The target was a SPOR domain-containing protein from Cyanobacteriota, and the sequence used may cover only one domain. Its binding site comprised a helical surface bearing tryptophans, asparagines and an arginine, the loop that follows, and neighbouring strands.

Target sequence: MTYRDRLMPWAVARLLPNNLQWVIIGRYRTKSDAEGNLNWWRRNVPDTQFEVVWDLPNSTDREG

Starting antibody Fv: VH: EVQLVESGGGLVQPGRSLKLSCLASGSNFEDAVMKWIRQAPGKGLEWVASISSSSNYIYYADTVKGRFTISRDNARNTLYLQMTSLRSEDTALYYCAAFVFSVGGTAEEFWGPGTVVTVSS VL: EIVLTQSPTTMAASPGEKVTLNCLASSSVEDITWYQQKSGASPKLWIYGTSNLASGVPNRFSGSGSGTSYSLAISSMEAEDVATYYCLHNDSGGPWTFGAGTKLELK

Modelled complex:
Amino acid sequence: MTYRDRLMPWAVARLLPNNLQWVIIGRYRTKSDAEGNLNWWRRNVPDTQFEVVWDLPNSTDREG
Amino acid sequence: EVQLVESGGGLVQPGRSLKLSCLASGSNFEDAVMKWIRQAPGKGLEWVASISSSSNYIYYADTVKGRFTISRDNARNTLYLQMTSLRSEDTALYYCAAFVFSVGGTAEEFWGPGTVVTVSS
Amino acid sequence: EIVLTQSPTTMAASPGEKVTLNCLASSSVEDITWYQQKSGASPKLWIYGTSNLASGVPNRFSGSGSGTSYSLAISSMEAEDVATYYCLHNDSGGPWTFGAGTKLELK
């Protein structure tokens, strides 16, 4: 996760075809932007599950 | 990367039928959302139909609903458009398009060169 | 039914100029997608969900807007940007509507 990614804590995630793993496909500053993009993905790829998540790691990078 | 090649276009009389095919090569046809888009000579783009990877979600433009049927055969990496009751206003270059995910999670969409359908007396 | 009105119909720009292409929806929409089509070539997905660049699209391109008013911008025109640009709106289950296009030319 880059420094710029930390300024965009709202992410849209896609469930991989194995139904076990999620991958982030976009990052956004606001929940509203993430939800708008979630709606776009759901309309355009209806067979796949998408979710908005808060994705900002806490403190671990500072210690490492 | 996906390569798409359309075929089955031609010159037909109004009221006749044609079946278009789109053969995909490369990976991930079975995961792609597939679309037909057409473009009349000198005109803009018009969406015709789409079909999800599972074939569970199928949509048509109002201008073709009831006359055209989209389908896919994932085992043969082929998309189809069965066109019936053709009209002169269906004359266009018909494109096949595949919407997929790239490795980085960004959207990619691949298009074929199109196949020409001419409906004329 | 939503109608998308693109303006201007034709636009010319010199290398290095900023370019803005507009897409006006007849009623409020959640987002707009943009396609690029060069003369003699198939269209390419360019911007999706209003502001996301498709794979391979140069960072000089951006998309913005909300409600009824959306735009595609080029921060610095290049010769390779000569094309017709189409905006698109789609609803789940249709209809999927394209604008009539804006032809961008090199001045």

Antibody residues are marked heavy or light and numbered sequentially along each chain; all other residues belong to the target. Every structure and effect on binding was a presumably reasonable estimate from structure prediction, and none was measured.

In the starting model, heavy CDR-H2 met target P46 and D47, while heavy F99 and F101 lay against the hydrophobic patch around target W41 and V45. The light chain mainly faced the helix. This design served as the first running best.

Variant 1, heavy S52K/N56D with light Y48H, was expected to be a far weaker binder. Heavy S52 had hydrogen-bonded to target D47, heavy N56 had grazed it, and light Y48 had rested on target W40 and W41. The variant could not be placed reliably, so its contacts were unknown. Crowding or charge repulsion near D47 may have contributed.

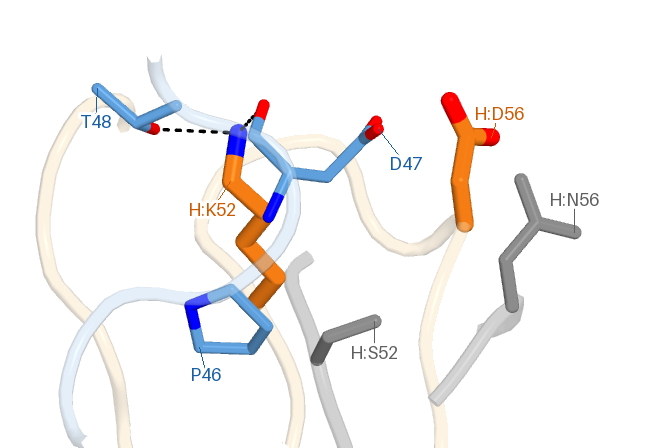
Heavy S52K/N56D is shown near target P46, D47 and T48, with old side chains in gray, new ones in orange and target residues in blue. Here and below, any dashes link polar atoms that lie close in one sampled model; a bond that most other predictions lack is treated as absent in the text.

With heavy S54R in variant 2, the modelled interface deteriorated. The serine had hydrogen-bonded to target D47 through both backbone and side chain. Arginine kept the backbone bond and lay against D47, but its side chain now bonded to that residue's backbone. A small hydroxyl apparently suited this carboxylate better than a long, positive side chain.

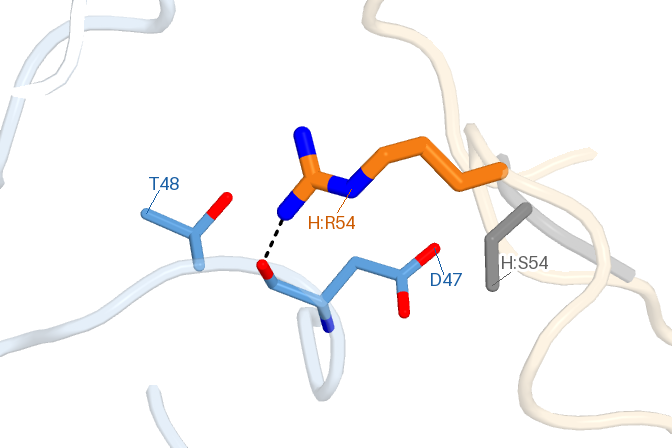
Heavy S54R is shown beside target D47 and T48.

Variant 3 carried heavy S52F and was predicted to bind more weakly. Phenylalanine preserved the contact with target P46 but had no hydroxyl to offer D47, and heavy V33 lost its contact with target V45. The ring probably cost a useful hydrogen bond while disturbing nearby packing.

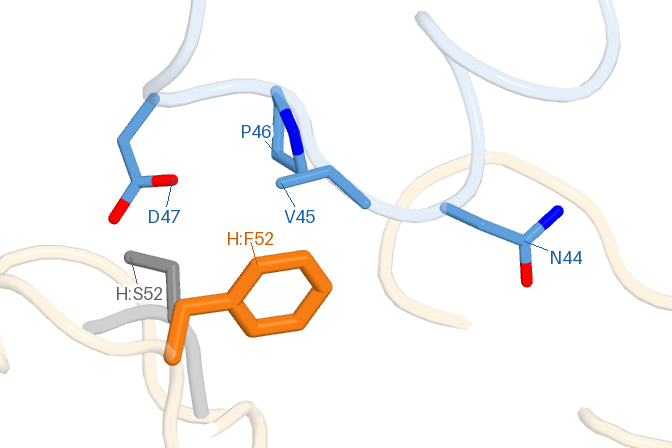
Heavy S52F is shown with target N44, V45, P46 and D47.

Heavy S52G and light T33D/N90S, combined in variant 4, gave a poorer modelled interface. Glycine gave up the hydrogen bond to target D47, and heavy S54 lost its bonds there too. Light D33 still bonded to target W40 and added packing, but light S90 only skimmed the helix, where the asparagine had bonded to target R43 and N44. The lost hydrogen bonds were a plausible cause, although no swap was isolated.

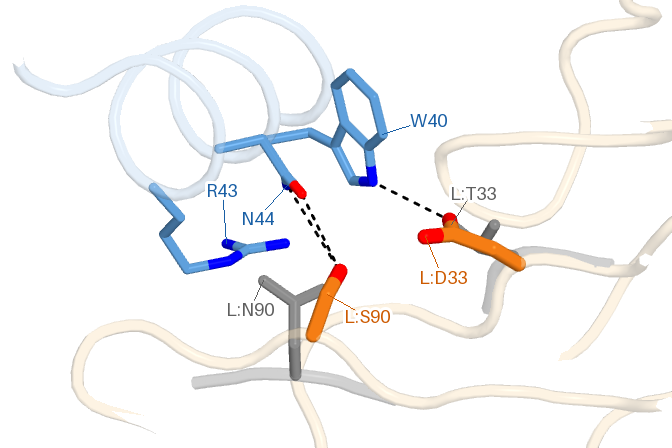
Light T33D/N90S is shown with target W40, R43 and N44.

In variant 5, heavy V33R produced what was expected to be a weaker binder. Valine had sat against target V45, whereas arginine reached from CDR-H1 to target N44, bonding to its backbone and side chain. Light E30 also gained a hydrogen bond to target N39. The new polar contacts seemingly did not repay the loss of a compact hydrophobic one.

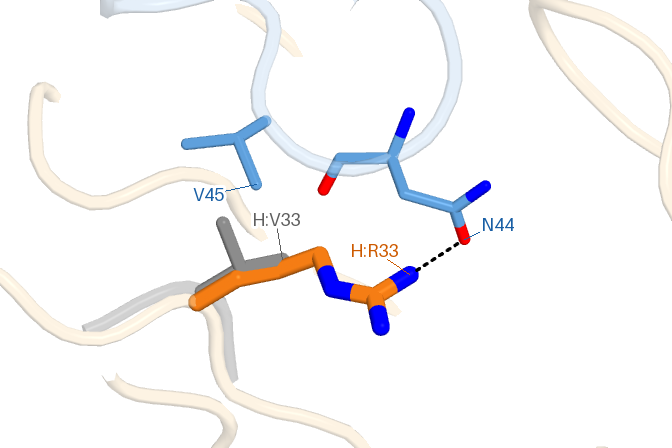
Heavy V33R is shown next to target N44 and V45.

Variant 6 joined heavy F99I/F101W to light D31T, and the modelled interface deteriorated sharply. The CDR-H3 phenylalanines had together covered target R14, W40, W41, V45 and F50, while light D31 had touched target W40 and formed a salt bridge with R43. No dependable binding arrangement emerged. Reshaping both aromatic residues may have spoiled the hydrophobic fit, but there were no new contacts to support that reading.

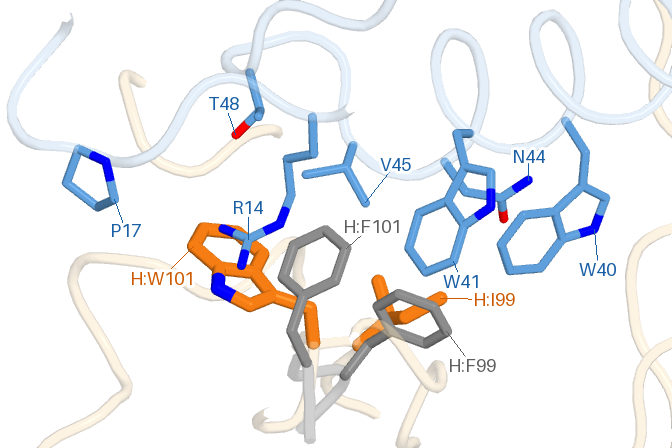
Heavy F99I/F101W is shown among target residues including R14, W40, W41 and V45.

Weaker binding was predicted for variant 7, light Y48V/N52S/S92T. At framework position light 48, valine reached target W40 but no longer W41. Light S52 retained the hydrogen bond to target N37 but lost the one to Y28, and light T92 met target R43 as the serine had. The shorter side chains at light 48 and 52 probably lacked the necessary reach.

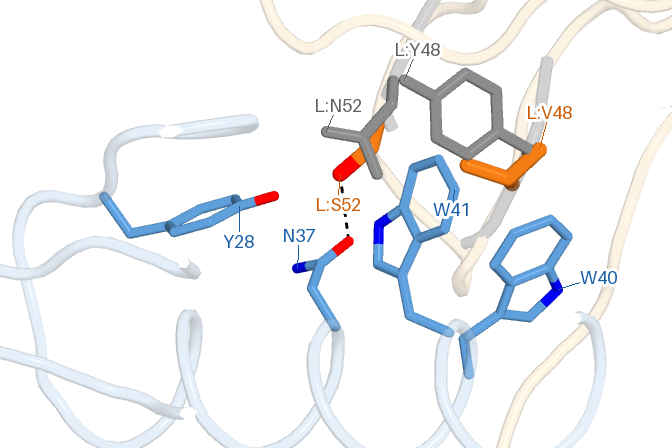
Light Y48V/N52S is shown with target Y28, N37, W40 and W41.

Variant 8, heavy S52Y, was expected to be a much weaker binder. Like phenylalanine, tyrosine stayed against target P46 while the serine's bond to D47 disappeared, as did the contact between heavy V33 and target V45. Its hydroxyl presumably sat too far out to replace that of serine. The contacts did not explain why it fared worse than phenylalanine.

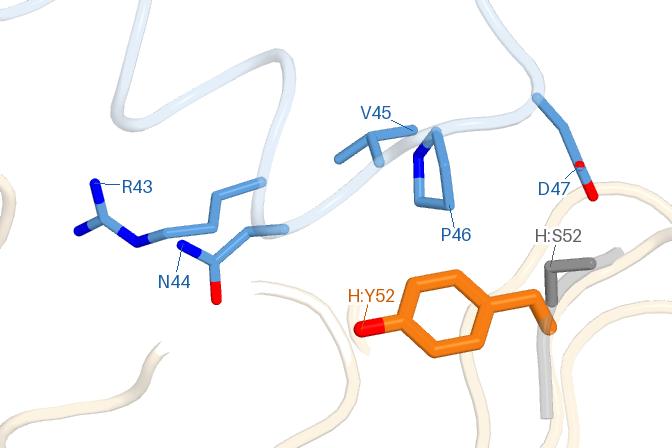
Heavy S52Y is shown beside target residues R43 through D47.

With light D31T/Y48F/D91Q in variant 9, the modelled interface improved. Light T31 lay against target G36, giving up the aspartate's W40 contact and R43 salt bridge. Light F48 still spanned target W40 and W41, and light Q91, like its predecessor, only brushed target R43. Elsewhere, light E30 gained packing and a hydrogen bond with target N39, and the light G49 backbone bonded to target N37, although heavy A107 left target W41. The light chain may have settled more favourably along the helix, but no single swap could be credited. All three were carried forward in the new running best.

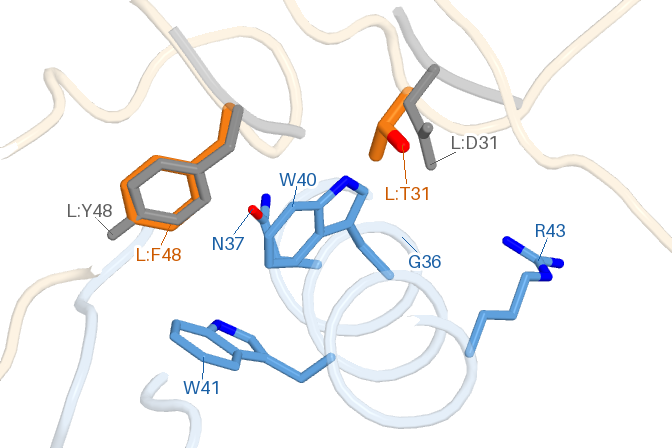
Light D31T/Y48F is shown with target G36, N37, W40, W41 and R43.

Variant 10 added heavy F99L to that design and was predicted to be a weaker binder. Phenylalanine had contacted target W40, W41 and V45, whereas leucine touched W40 and N44. Light T31 gained a contact with target W40, but a broad aromatic ring at heavy 99 appeared better able to fill the hydrophobic patch.

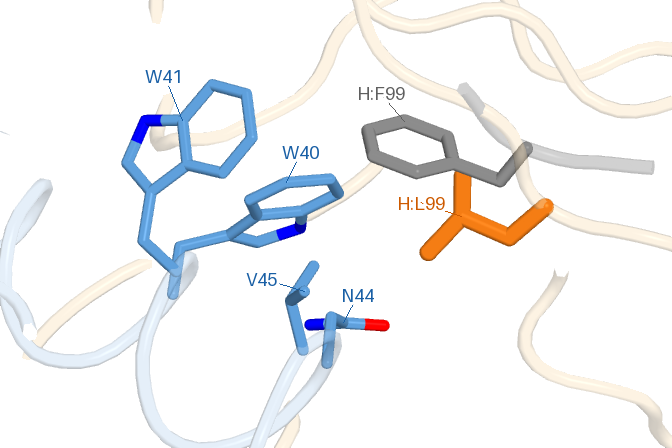
Heavy F99L is shown with target W40, W41, N44 and V45.

For variant 11, heavy Y57F with light S92L/W96Y, the modelled interface deteriorated. Heavy F57 kept the tyrosine's contacts with target P46 and D47. In CDR-L3, light L92 pressed on target R43, which the serine had scarcely reached, and light Y96 preserved a hydrogen bond to target N44. These contacts left the decline unexplained.

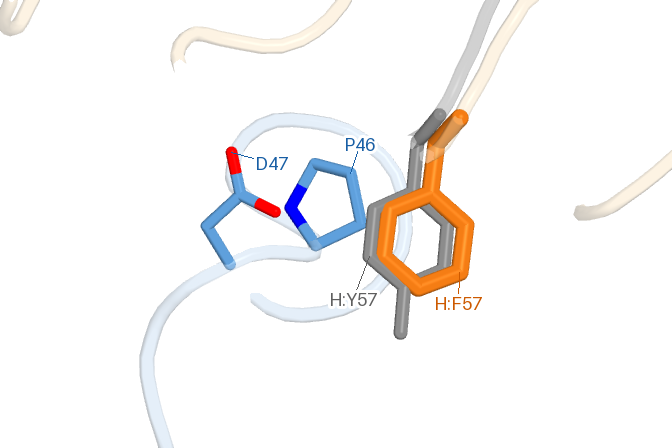
Heavy Y57F is shown alongside target P46 and D47.

Variant 12 made the single CDR-L1 swap light E30D and was expected to be a stronger binder. Aspartate kept the salt bridge to target R43 and the hydrogen bond to N39, while its packing shifted from N39 to G36. Neighbouring light T31 gained a hydrogen bond to target R43. The same charge on a shorter side chain probably let the loop fit the helix more closely. This variant became the running best.

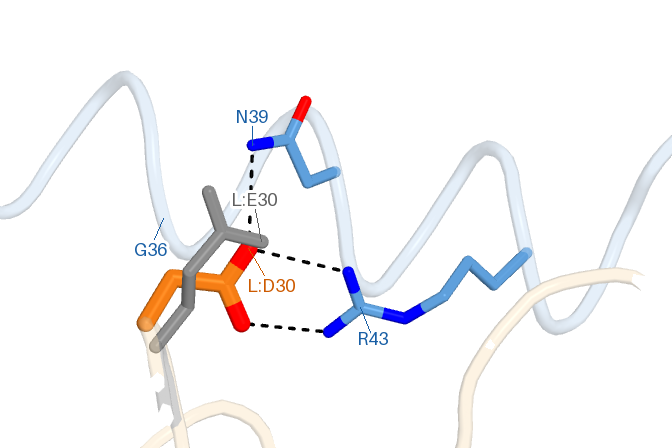
Light E30D is shown with target G36, N39 and R43.

Heavy Y57F/G105R with light N90D, in variant 13, worsened the modelled interface. Heavy F57 again retained its contacts. Heavy R105 rested on target I25, which the glycine had only grazed, but heavy V103 lost target V23. Light D90 kept the asparagine's hydrogen bonds and added a salt bridge to target R43. The lost strand contact may have mattered, as may the removal of the heavy Y57 hydroxyl, shared with variant 11 but never tested alone.

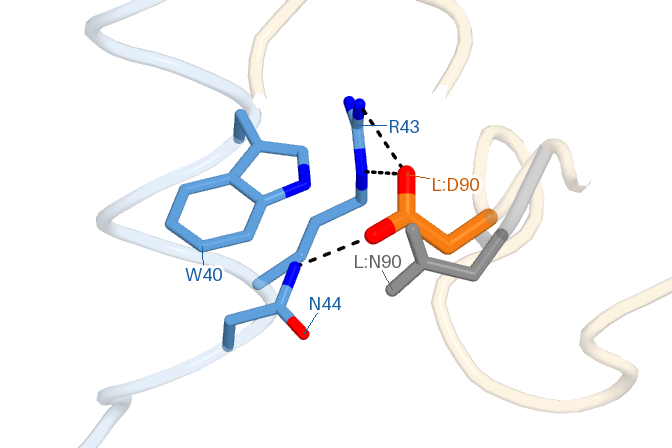
Light N90D is shown near target W40, R43 and N44.

Variant 14, heavy Y57R with light D30N/S51E, was predicted to bind far more weakly. The swaps removed the ring lying on target P46 and D47, neutralised the charged partner of target R43, and put an acid where serine had lightly touched target Y28. The complex was too uncertain to yield new contacts, and these possible causes could not be separated.

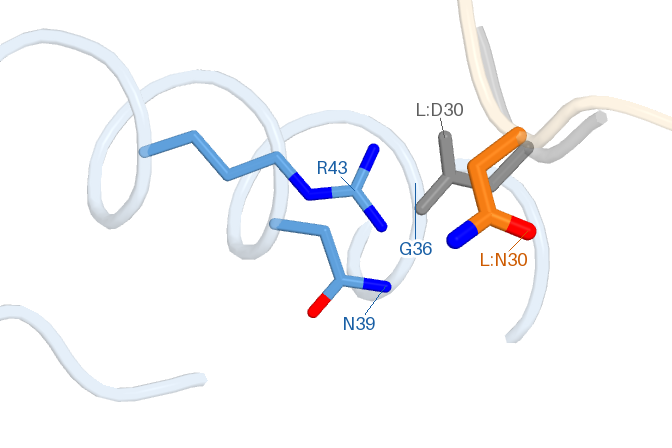
Light D30N is shown beside target G36, N39 and R43.

In variant 15, heavy S52T/G104I with light F48I, the modelled interface deteriorated greatly. Heavy T52 stayed on target P46 but, despite its hydroxyl, lost the bond to D47. The heavy S53 backbone and heavy S54 also lost their bonds to target D47. Heavy I104, like the glycine, hardly engaged target I24 and I25, while light I48 kept target W40 but lost W41. Disrupted bonding around D47 and reduced tryptophan coverage were both plausible causes.

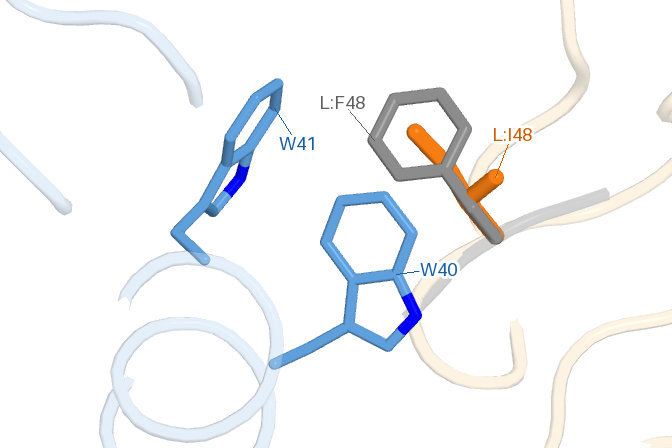
Light F48I is shown with target W40 and W41.

The best design overall was variant 12, carrying light E30D/D31T/Y48F/D91Q and an unchanged heavy chain. It was expected to be a far stronger binder than the starting antibody, although confidence in its modelled interface was moderate.

Final sequence: VH: EVQLVESGGGLVQPGRSLKLSCLASGSNFEDAVMKWIRQAPGKGLEWVASISSSSNYIYYADTVKGRFTISRDNARNTLYLQMTSLRSEDTALYYCAAFVFSVGGTAEEFWGPGTVVTVSS VL: EIVLTQSPTTMAASPGEKVTLNCLASSSVDTITWYQQKSGASPKLWIFGTSNLASGVPNRFSGSGSGTSYSLAISSMEAEDVATYYCLHNQSGGPWTFGAGTKLELK

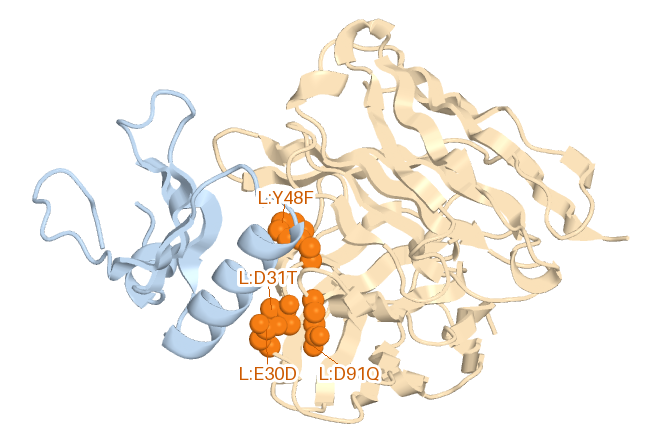
The whole final complex is shown with the target in pale blue, the antibody in pale orange and the light E30D/D31T/Y48F/D91Q side chains as orange spheres.

Taken together, the predictions favoured small hydrogen-bonding serines at heavy 52 to 54 around target D47, with heavy Y57 alongside. The hydrophobic patch of target W40, W41 and V45 was best served by aromatic rings at heavy 99, heavy 101 and light 48, and by valine at heavy 33. Along the helix and beside it, the favoured design placed a short acid at light 30 for target N39 and R43, threonine at light 31, and asparagines at light 52 and 90. Single swaps supported the preferences at heavy 33, 52, 54 and 99 and light 30, while the rest were inferred from combined swaps. The predictions argued against bulky residues in the serine cluster, aliphatic replacements for the rings facing the tryptophans, and arginines that gained polar contacts at the expense of hydrophobic packing.